# Side-chain changes in a nanobody against a Ramlibacter surface antigen domain

A tyrosine on a strand of the target stands out in this site, offering both an aromatic face and a hydrogen-bonding hydroxyl. Around it lie other strand residues and a helical surface bearing hydrophobic and acidic side chains. The target is a surface antigen domain-containing protein from Ramlibacter, possibly a single domain of it, and the binder is a 112-residue nanobody. Every structure and binding outcome here comes from prediction, and none from measurement.

Target sequence: MQPLAWTLLAGLGVACPLAWSQGVRSAQDTPLAMFDDEDIRLMQGAIQQALDSGQRVEWRNDKTRSRGTATPSPAATENCRNLAVENRHKSKVGNMKYQFCKVDGTWKAVS

Starting nanobody: EVQLVESGGGLVQAGGSLRLSCVASGINLEDTALAWYRQPPGNERDWVATIFYVTKIIADSVKGRFTVSRDNAKNTLYLQMNSLEPEDTATYYCWDRTNRIWGQGTLVTVSS

Folding the sequences together gives this model.
């Protein structure tokens, strides 16, 4: 006894013109934006250690539920290393990619 | 000893632009995590932007109007502020997150 209620619904559903949420993502949603000063210090230390050793380095800060890794890899130029940095803050994950080159004994980010 | 000195503040009409500078000494800005904060009158300091190597992060409230940059040769951090609004009125500080050093601040006043 309910055969025709279907025809009334069509008008409602088609009004979805709806890129309603392109979803503007805040830069504040990245782990780097949420890190406290100790997180930054730990991350920078890990980056330096990874560049110097050529080995992956991990860090963590349980107070902020933050962590990350710095993973070096060979670059095309011998005095350079690529560096993949993964950061985590609680449930948020961010990735950064750098190339560092050694200039006068110091690692400099070139990209 | 690490010092950060901001400049470039002043009075500007709404819709105008300013560029703030933060000159560092005692550190290499290329290797540090640096931020801009602002303190509106009678309020707490609010984060505005962070720069870390080539990575730049801007607060949503000023995204599209403000940009952050660094000139490594001059050891200087910049904040370019466009389309200024009265609510952007604040003292602007640069912050060295690595060494935990604040600059002294530069006042920006945006008139209607």
């Amino acid at each position: 006894m309910q055969p025709l209620a279907w025809t009334l619904l069509a008008g409602l559903g088609v009004a979805c013109p709806l890129a309603w949420s392109q979803g503007v993502r805040s830069a504040q949603d990245t782990p780097l934006a949420m890190f406290d000063d100790e997180d930054i210090r730990l991350m920078q230390g890990a980056i330096q250690q990874a560049l110097d050793s050529g080995q992956r380095v991990e860090w963590r800060n349980d107070k902020t539920r933050s962590r990350g890794t710095a993973t070096p890899s060979p670059a095309a130029t011998e005095n350079c290393r690529n560096l993949a940095v993964e950061n985590r803050h609680k449930s948020k994950v961010g990735n950064m990619k750098y190339q560092f080159c050694k200039v006068d004994g110091t690692w400099k980010a070139v990209s | 000893e690490v010092q950060l000195v901001e400049s470039g503040g002043g009075l500007v009409q709404a819709g105008g632009s300013l560029r703030l500078s933060c000159v560092a000494s005692g550190i290499n800005l290329e290797d540090t995590a640096l931020a801009w904060y602002r303190q509106p009158p009678g309020n707490e300091r609010d984060w505005v932007a962070t720069i870390f190597y080539v990575t730049k992060i801007i607060a949503d409230s000023v995204k599209g109007r403000f940009t952050v940059s660094r000139d490594n040769a001059k050891n200087t951090l910049y904040l370019q502020m466009n389309s200024l609004e009265p609510e952007d009125t604040a003292t602007y500080y640069c912050w060295d997150r690595t060494n935990r050093i604040w600059g002294q601040g530069t006042l920006v006043t945006v008139s209607s």

Numbering runs sequentially along each chain, without an antibody scheme. Changes always refer to the binder, and each design is built on and compared with the best design so far.

At the start, the binder's CDR2 carries most of the hydrophobic contact: F52 lies against the target's helices, while Y53, V54 and T55 surround that tyrosine, the target's Y98. In CDR3, R97 forms a salt bridge with the target's D37.

## Y53L+T55S

If Y53L+T55S is introduced, predicted binding weakens. In CDR2, L53 touches the target's Y98, F100 and A109, as the tyrosine did. S55 keeps the hydrogen bond to Y98 but packs against that residue instead of the target's M96. The binder's F52 and I57 also lose the target's L32 and A27, respectively. Leucine may cover the aromatic patch less fully, but neither change is isolated.

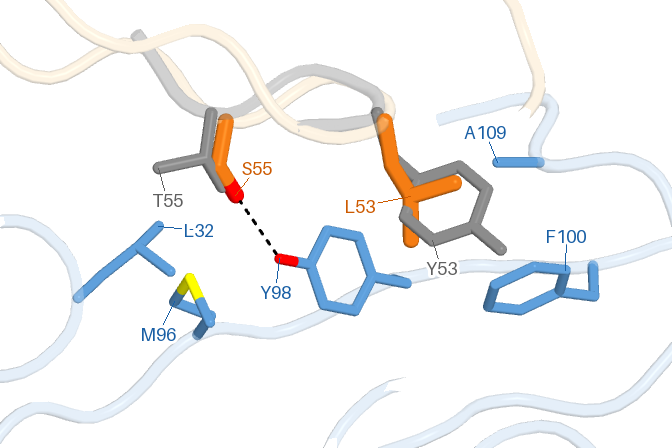
Y53L+T55S beside the target's L32, M96, Y98, F100 and A109, with old side chains gray, new ones orange and target residues blue. Each close-up shows one of several predicted models, with close polar atoms joined by dashes; the text follows the consensus of the predictions, so the two can differ.

## A33V+T55S

The predicted affinity for A33V+T55S is greatly improved. In CDR1, alanine only grazed the target's I40 and Q44, whereas valine packs against I40, plausibly filling a hydrophobic gap. S55 preserves threonine's contacts with the target's M96 and Y98. The binder's T50 gains the target's L32, while E30 loses its salt bridge to the target's K108. Both changes are carried forward.

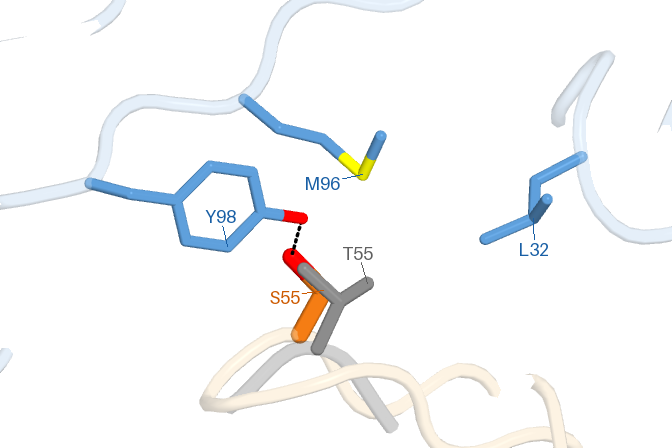
T55S with the target's L32, M96 and Y98.

## Y53G+I57S

Y53G+I57S is predicted to weaken binding severely. No reliable pose emerges. Glycine removes the ring that lay on the target's Y98, F100 and A109, and serine replaces an isoleucine now resting on the target's T30 and L32. Stripping hydrophobic surface from two parts of CDR2 is a likely cause.

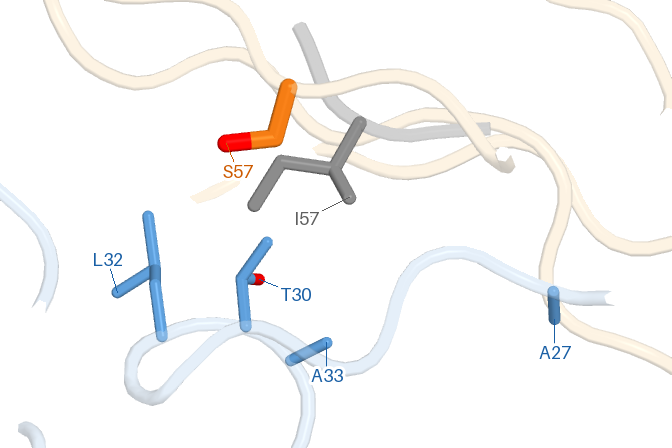
I57S with the target's A27, T30, L32 and A33.

## Y53F+I57L

With Y53F+I57L, the computed verdict is weaker binding. F53 still meets the target's Y98, F100 and A109, L57 still meets T30 and L32, and the binder's E30 even regains its salt bridge. These contacts do not explain the decline, though the missing hydroxyl or the altered branching could matter.

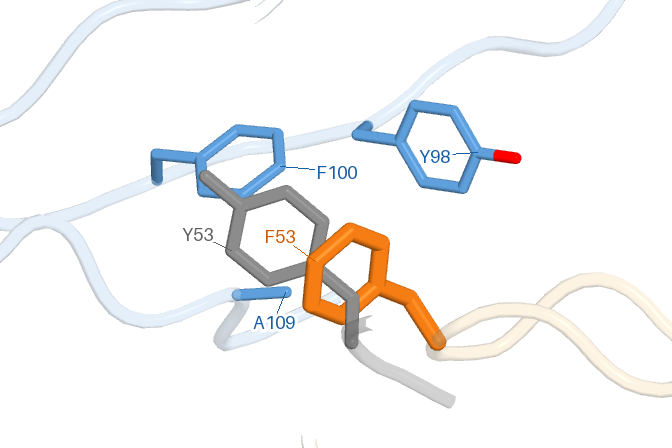
Y53F with the target's Y98, F100 and A109.

## N28R+Y53R

Predicted affinity for N28R+Y53R is badly compromised, and the complex cannot be modelled with confidence. N28, in CDR1, had no stable contact to lose. Y53 did, and a flexible, charged arginine is probably a poor substitute on the target's largely nonpolar Y98, F100 and A109.

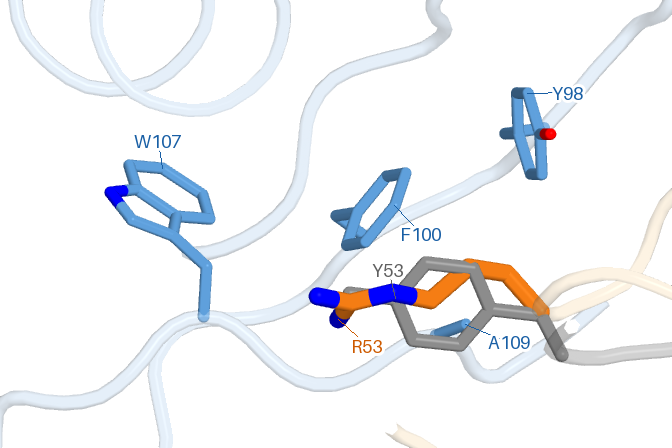
Y53R with the target's Y98, F100, W107 and A109.

## S55N+I58M

S55N+I58M lowers predicted affinity. Like serine, N55 touches the target's M96 and hydrogen-bonds to Y98, against which it also packs. Position 58 in CDR2 makes no consistent contact with either side chain. With nothing evidently lost, the contacts leave the result unexplained.

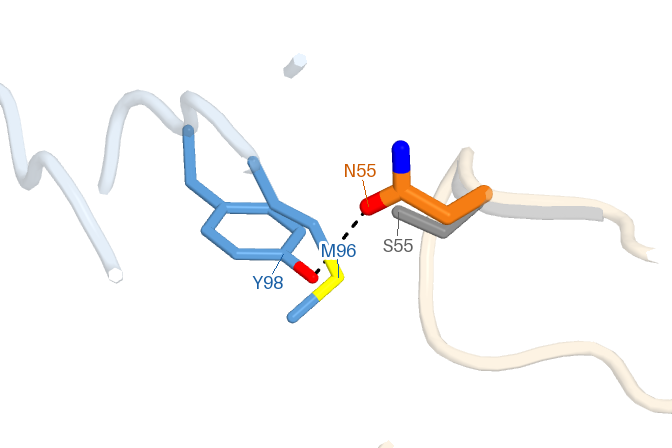
S55N with the target's M96 and Y98, the old binder superimposed on the new pose.

## D31L+T32Q

If D31L+T32Q is introduced, predicted binding falls sharply and the pose becomes uncertain. In CDR1, D31 made a backbone hydrogen bond with the target's Q44, which T32 only brushed. A backbone bond can survive substitution in principle, so the larger side chains may instead disturb the loop that positions it.

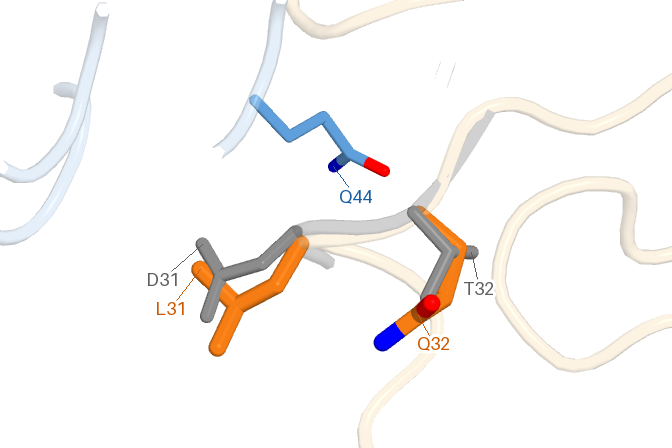
D31L+T32Q near the target's Q44, the variant superimposed on the earlier pose.

## F52K+Y53F

The affinity expected for F52K+Y53F is far lower, with no trustworthy pose. F52 sat among the target's L32, M43, Q44 and I47, where lysine would bring a charge into mostly hydrophobic surroundings. Y53F left the pose intact in an earlier pairing, so F52K is the likelier cause.

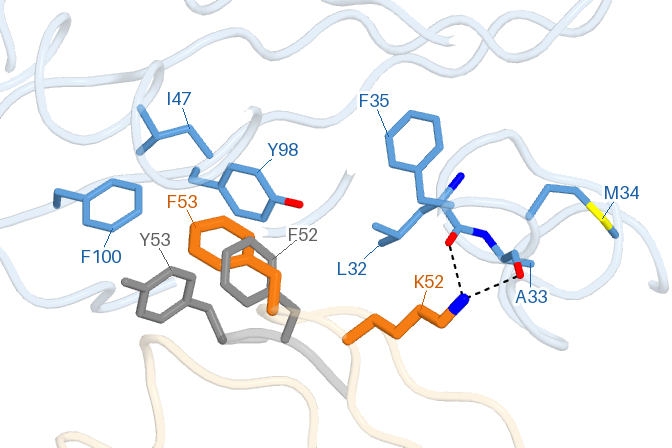
F52K+Y53F with the target's L32, A33, M34, F35, I47, Y98 and F100.

## V33A+I57Q

V33A+I57Q greatly weakens predicted binding and leaves the binder's placement unresolved. Alanine gives up the bulk with which valine reached the target's I40, while glutamine puts a polar amide where isoleucine met the target's T30 and L32. The starting design held a pose with A33, which suggests that glutamine contributes to the loss.

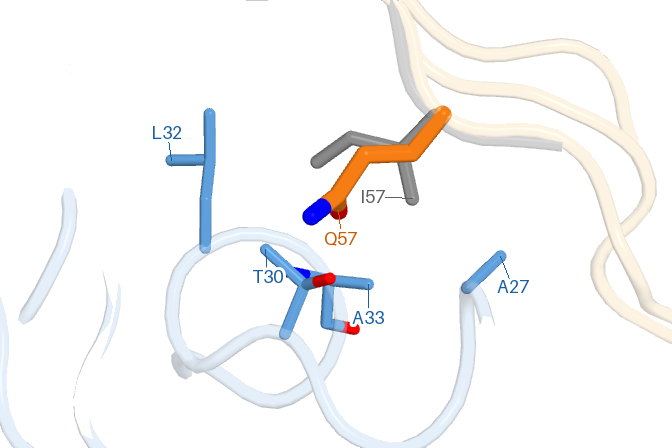
I57Q with the target's A27, T30, L32 and A33, the variant superimposed on the earlier pose.

## S55T+R97M

With S55T+R97M, predicted binding is about the same. T55 keeps serine's contacts. In CDR3, methionine gives up arginine's salt bridge to the target's D37 and its hydrogen bond to the F35 backbone, but stays against I40 and adds D36. The pose shifts, and the binder's R100 forms a salt bridge with the target's E38, perhaps compensating. Neither change is retained.

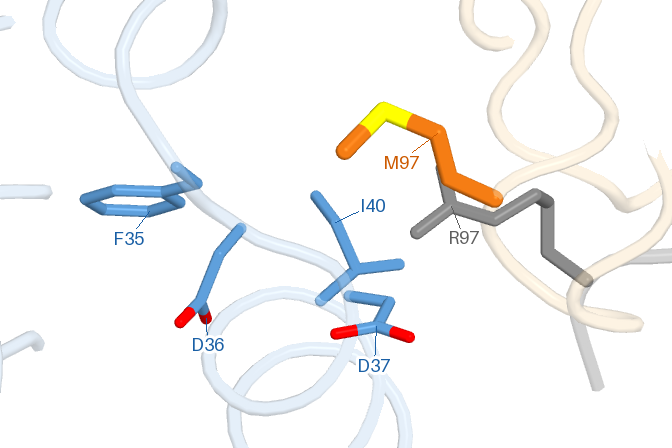
R97M with the target's F35, D36, D37 and I40.

## S55G+R97H

Computed affinity for S55G+R97H drops steeply, and no dependable pose is found. Glycine removes the side chain that met the target's M96 and Y98. Histidine, short and mostly neutral, is unlikely to reproduce arginine's bridge to the target's D37. Since M97 was tolerated without that bridge, histidine's shape or a more flexible CDR2 may matter more than the lost charge.

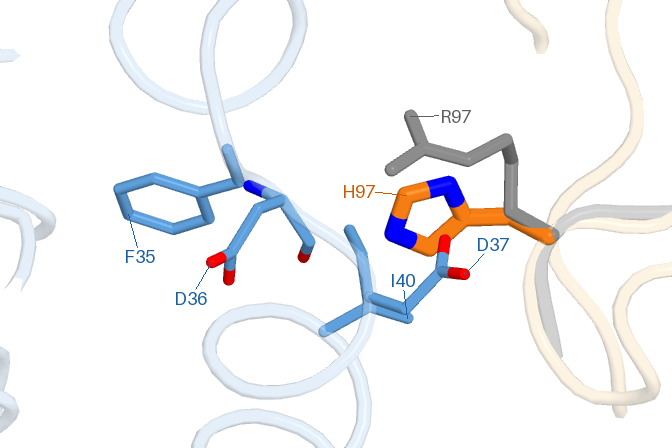
R97H with the target's F35, D36, D37 and I40, the variant superimposed on the earlier pose.

## Y53V+I58W

Y53V+I58W is expected to weaken binding greatly. The model yields no convincing pose. Valine is probably too short to span the target's Y98, F100 and A109 as tyrosine did. I58 had no lasting target contact, but a bulky tryptophan there could have indirect effects.

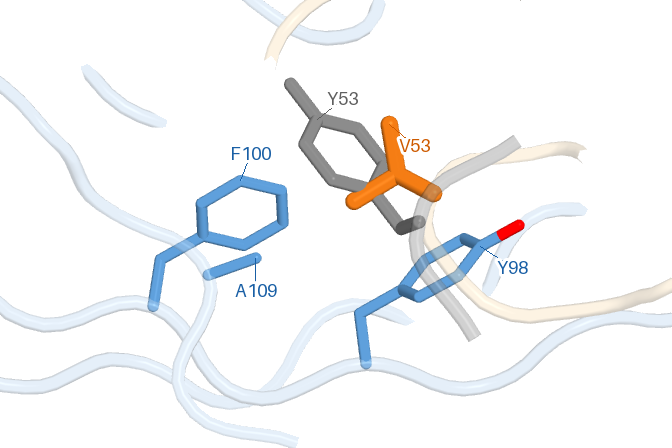
Y53V with the target's Y98, F100 and A109, the variant superimposed on the earlier pose.

## V33P+S55N

If V33P+S55N is introduced, predicted binding is much poorer and the pose is uncertain. N55 previously kept its contacts with the target's M96 and Y98, so suspicion falls mainly on proline. It replaces the valine lying against the target's I40 and may distort the backbone at the end of CDR1.

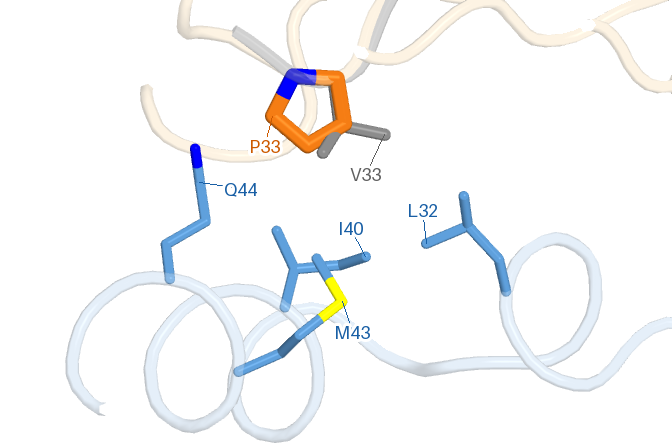
V33P with the target's L32, I40, M43 and Q44, the variant superimposed on the earlier pose.

## I57F+I58Y

The predicted affinity for I57F+I58Y is improved. F57 keeps isoleucine's contacts with the target's T30 and L32 and extends to M96, while Y58 remains without a stable contact. As the pose shifts, the binder's F52 gains the target's M96 and a backbone hydrogen bond with Y98, although framework W47 loses the target's Q28. The larger ring at 57 plausibly links the helical and strand surfaces, but an indirect role for Y58 cannot be excluded. Both changes are carried forward.

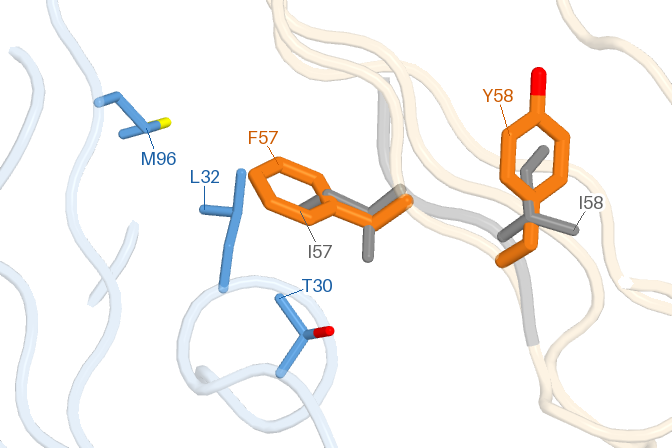
I57F+I58Y with the target's T30, L32 and M96, the old binder superimposed on the new pose.

## T32P+T50E

T32P+T50E weakens predicted binding substantially. P32 skims the target's Q44, as threonine did, and E50 in CDR2 still touches the target's L32, now placing a charge beside a hydrophobic side chain. The pose moves, breaking F52's backbone bond with the target's Y98 and R97's bridge to D37. New contacts, from the binder's W47 to the target's Q28 and from R97 to the L32 backbone, apparently do not compensate.

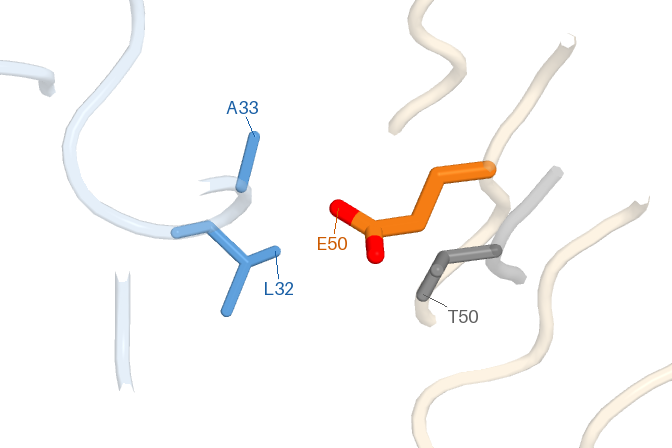
T50E with the target's L32 and A33.

## S55R+F57L

With S55R+F57L, the computed verdict is severe impairment, and no credible pose remains. Arginine is far larger than the serine that fitted against the target's M96 and Y98, and may crowd them. Leucine, which earlier touched only the target's T30 and L32, probably also forfeits the ring's reach to M96.

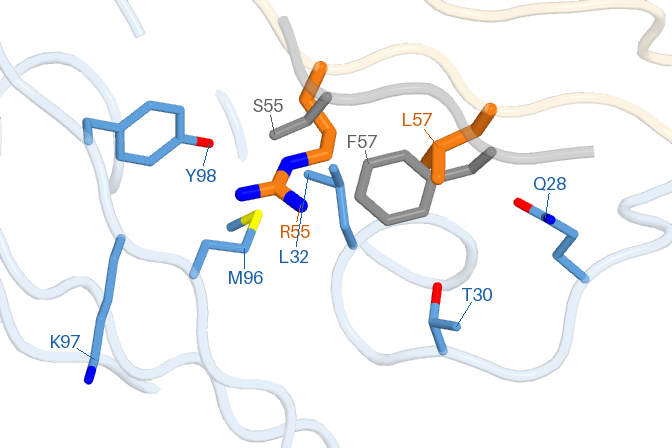
S55R+F57L with the target's Q28, T30, L32, M96, K97 and Y98.

## F52L+R100K

Modelled affinity for F52L+R100K is reduced. F52 touched the target's M43, Q44, I47, M96 and Y98, whereas leucine meets only L32 and M43 and lacks the backbone bond with Y98. In CDR3, K100 stays against the target's D37 but loses the salt bridge R100 makes there in the best design so far. The pose shifts and V33 gains the target's Q44. Either change could account for the decline.

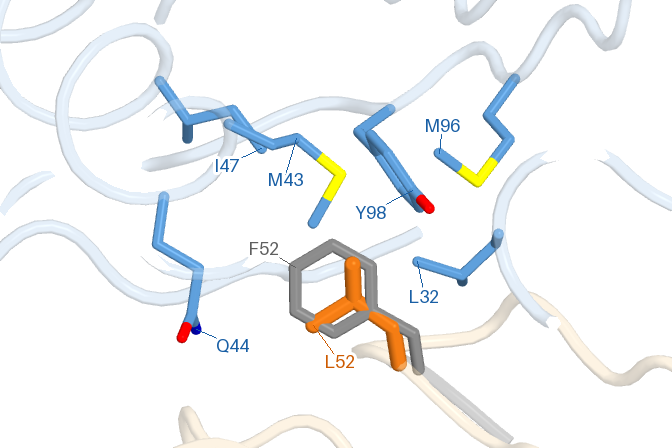
F52L with the target's L32, M43, Q44, I47, M96 and Y98.

## F52L+F57T

F52L+F57T is predicted to weaken binding greatly. L52 again retreats to the target's L32 and M43, and V33 again gains Q44. T57 scarcely reaches the target's T30 and loses L32 and M96. The drop exceeds that of F52L+R100K, suggesting that the second ring supplies important packing of its own.

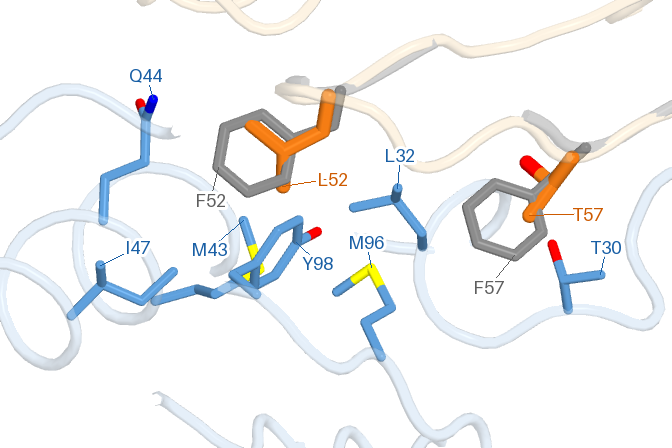
F52L+F57T with the target's T30, L32, M43, Q44, I47, M96 and Y98.

## Y53L+F57M

If Y53L+F57M is introduced, predicted binding declines. L53 keeps the target's Y98, F100 and A109, while M57 keeps T30 and L32 but loses M96. In the shifted pose, the binder's T50 leaves the target's L32 and F52 loses its backbone bond with Y98. Aliphatic side chains seem to maintain the pose less well than the rings they replace.

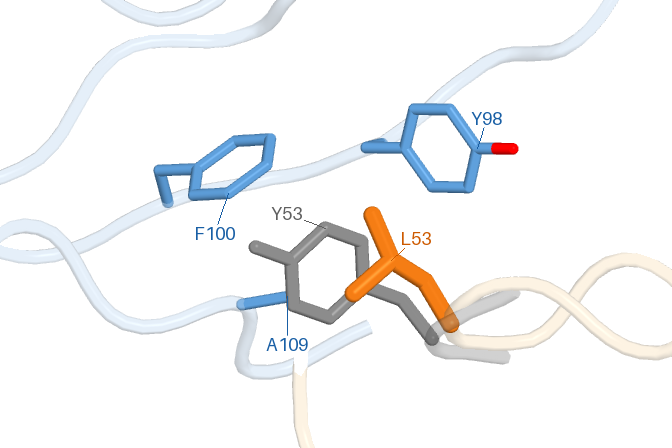
Y53L with the target's Y98, F100 and A109.

## The resulting complex

The best design overall carries A33V+T55S+I57F+I58Y. Its interface is modelled with confidence, and its predicted binding is far better than that of the start. The binder's E30 again bridges to the target's K108, although framework D60 lies close to a like charge, the target's D29.

Final nanobody: EVQLVESGGGLVQAGGSLRLSCVASGINLEDTVLAWYRQPPGNERDWVATIFYVSKFYADSVKGRFTVSRDNAKNTLYLQMNSLEPEDTATYYCWDRTNRIWGQGTLVTVSS

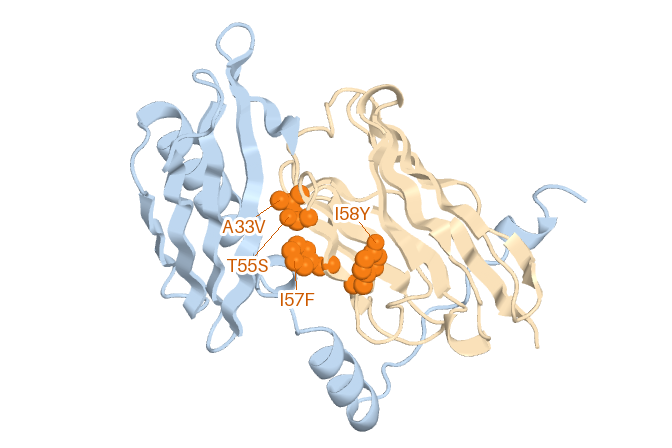
The whole final complex, with the target pale blue, the binder pale orange and side chains that differ from the start as orange spheres.

## What the target asks of a binder

The predictions favor an aromatic CDR2 spanning the target's helices and strands. The binder's F52 covers M43, Q44, I47, M96 and Y98, its Y53 covers Y98, F100 and A109, and its F57 joins T30 and L32 to M96. Position 55 suits a small hydroxyl side chain, serine or threonine, that hydrogen-bonds to the target's Y98, and position 33 suits a compact hydrophobe such as valine against the target's I40.

At the polar edge, the binder's D31 and T98 hydrogen-bond with the target's Q44, and R97 and R100 pair with its D37, although the R97 bridge appears replaceable.

The predictions disfavor charge at binder positions 50, 52, 53 and 55, small or polar replacements for the aromatic rings, and proline at 32 or 33. Because every design pairs two changes, these preferences for individual positions remain inferences.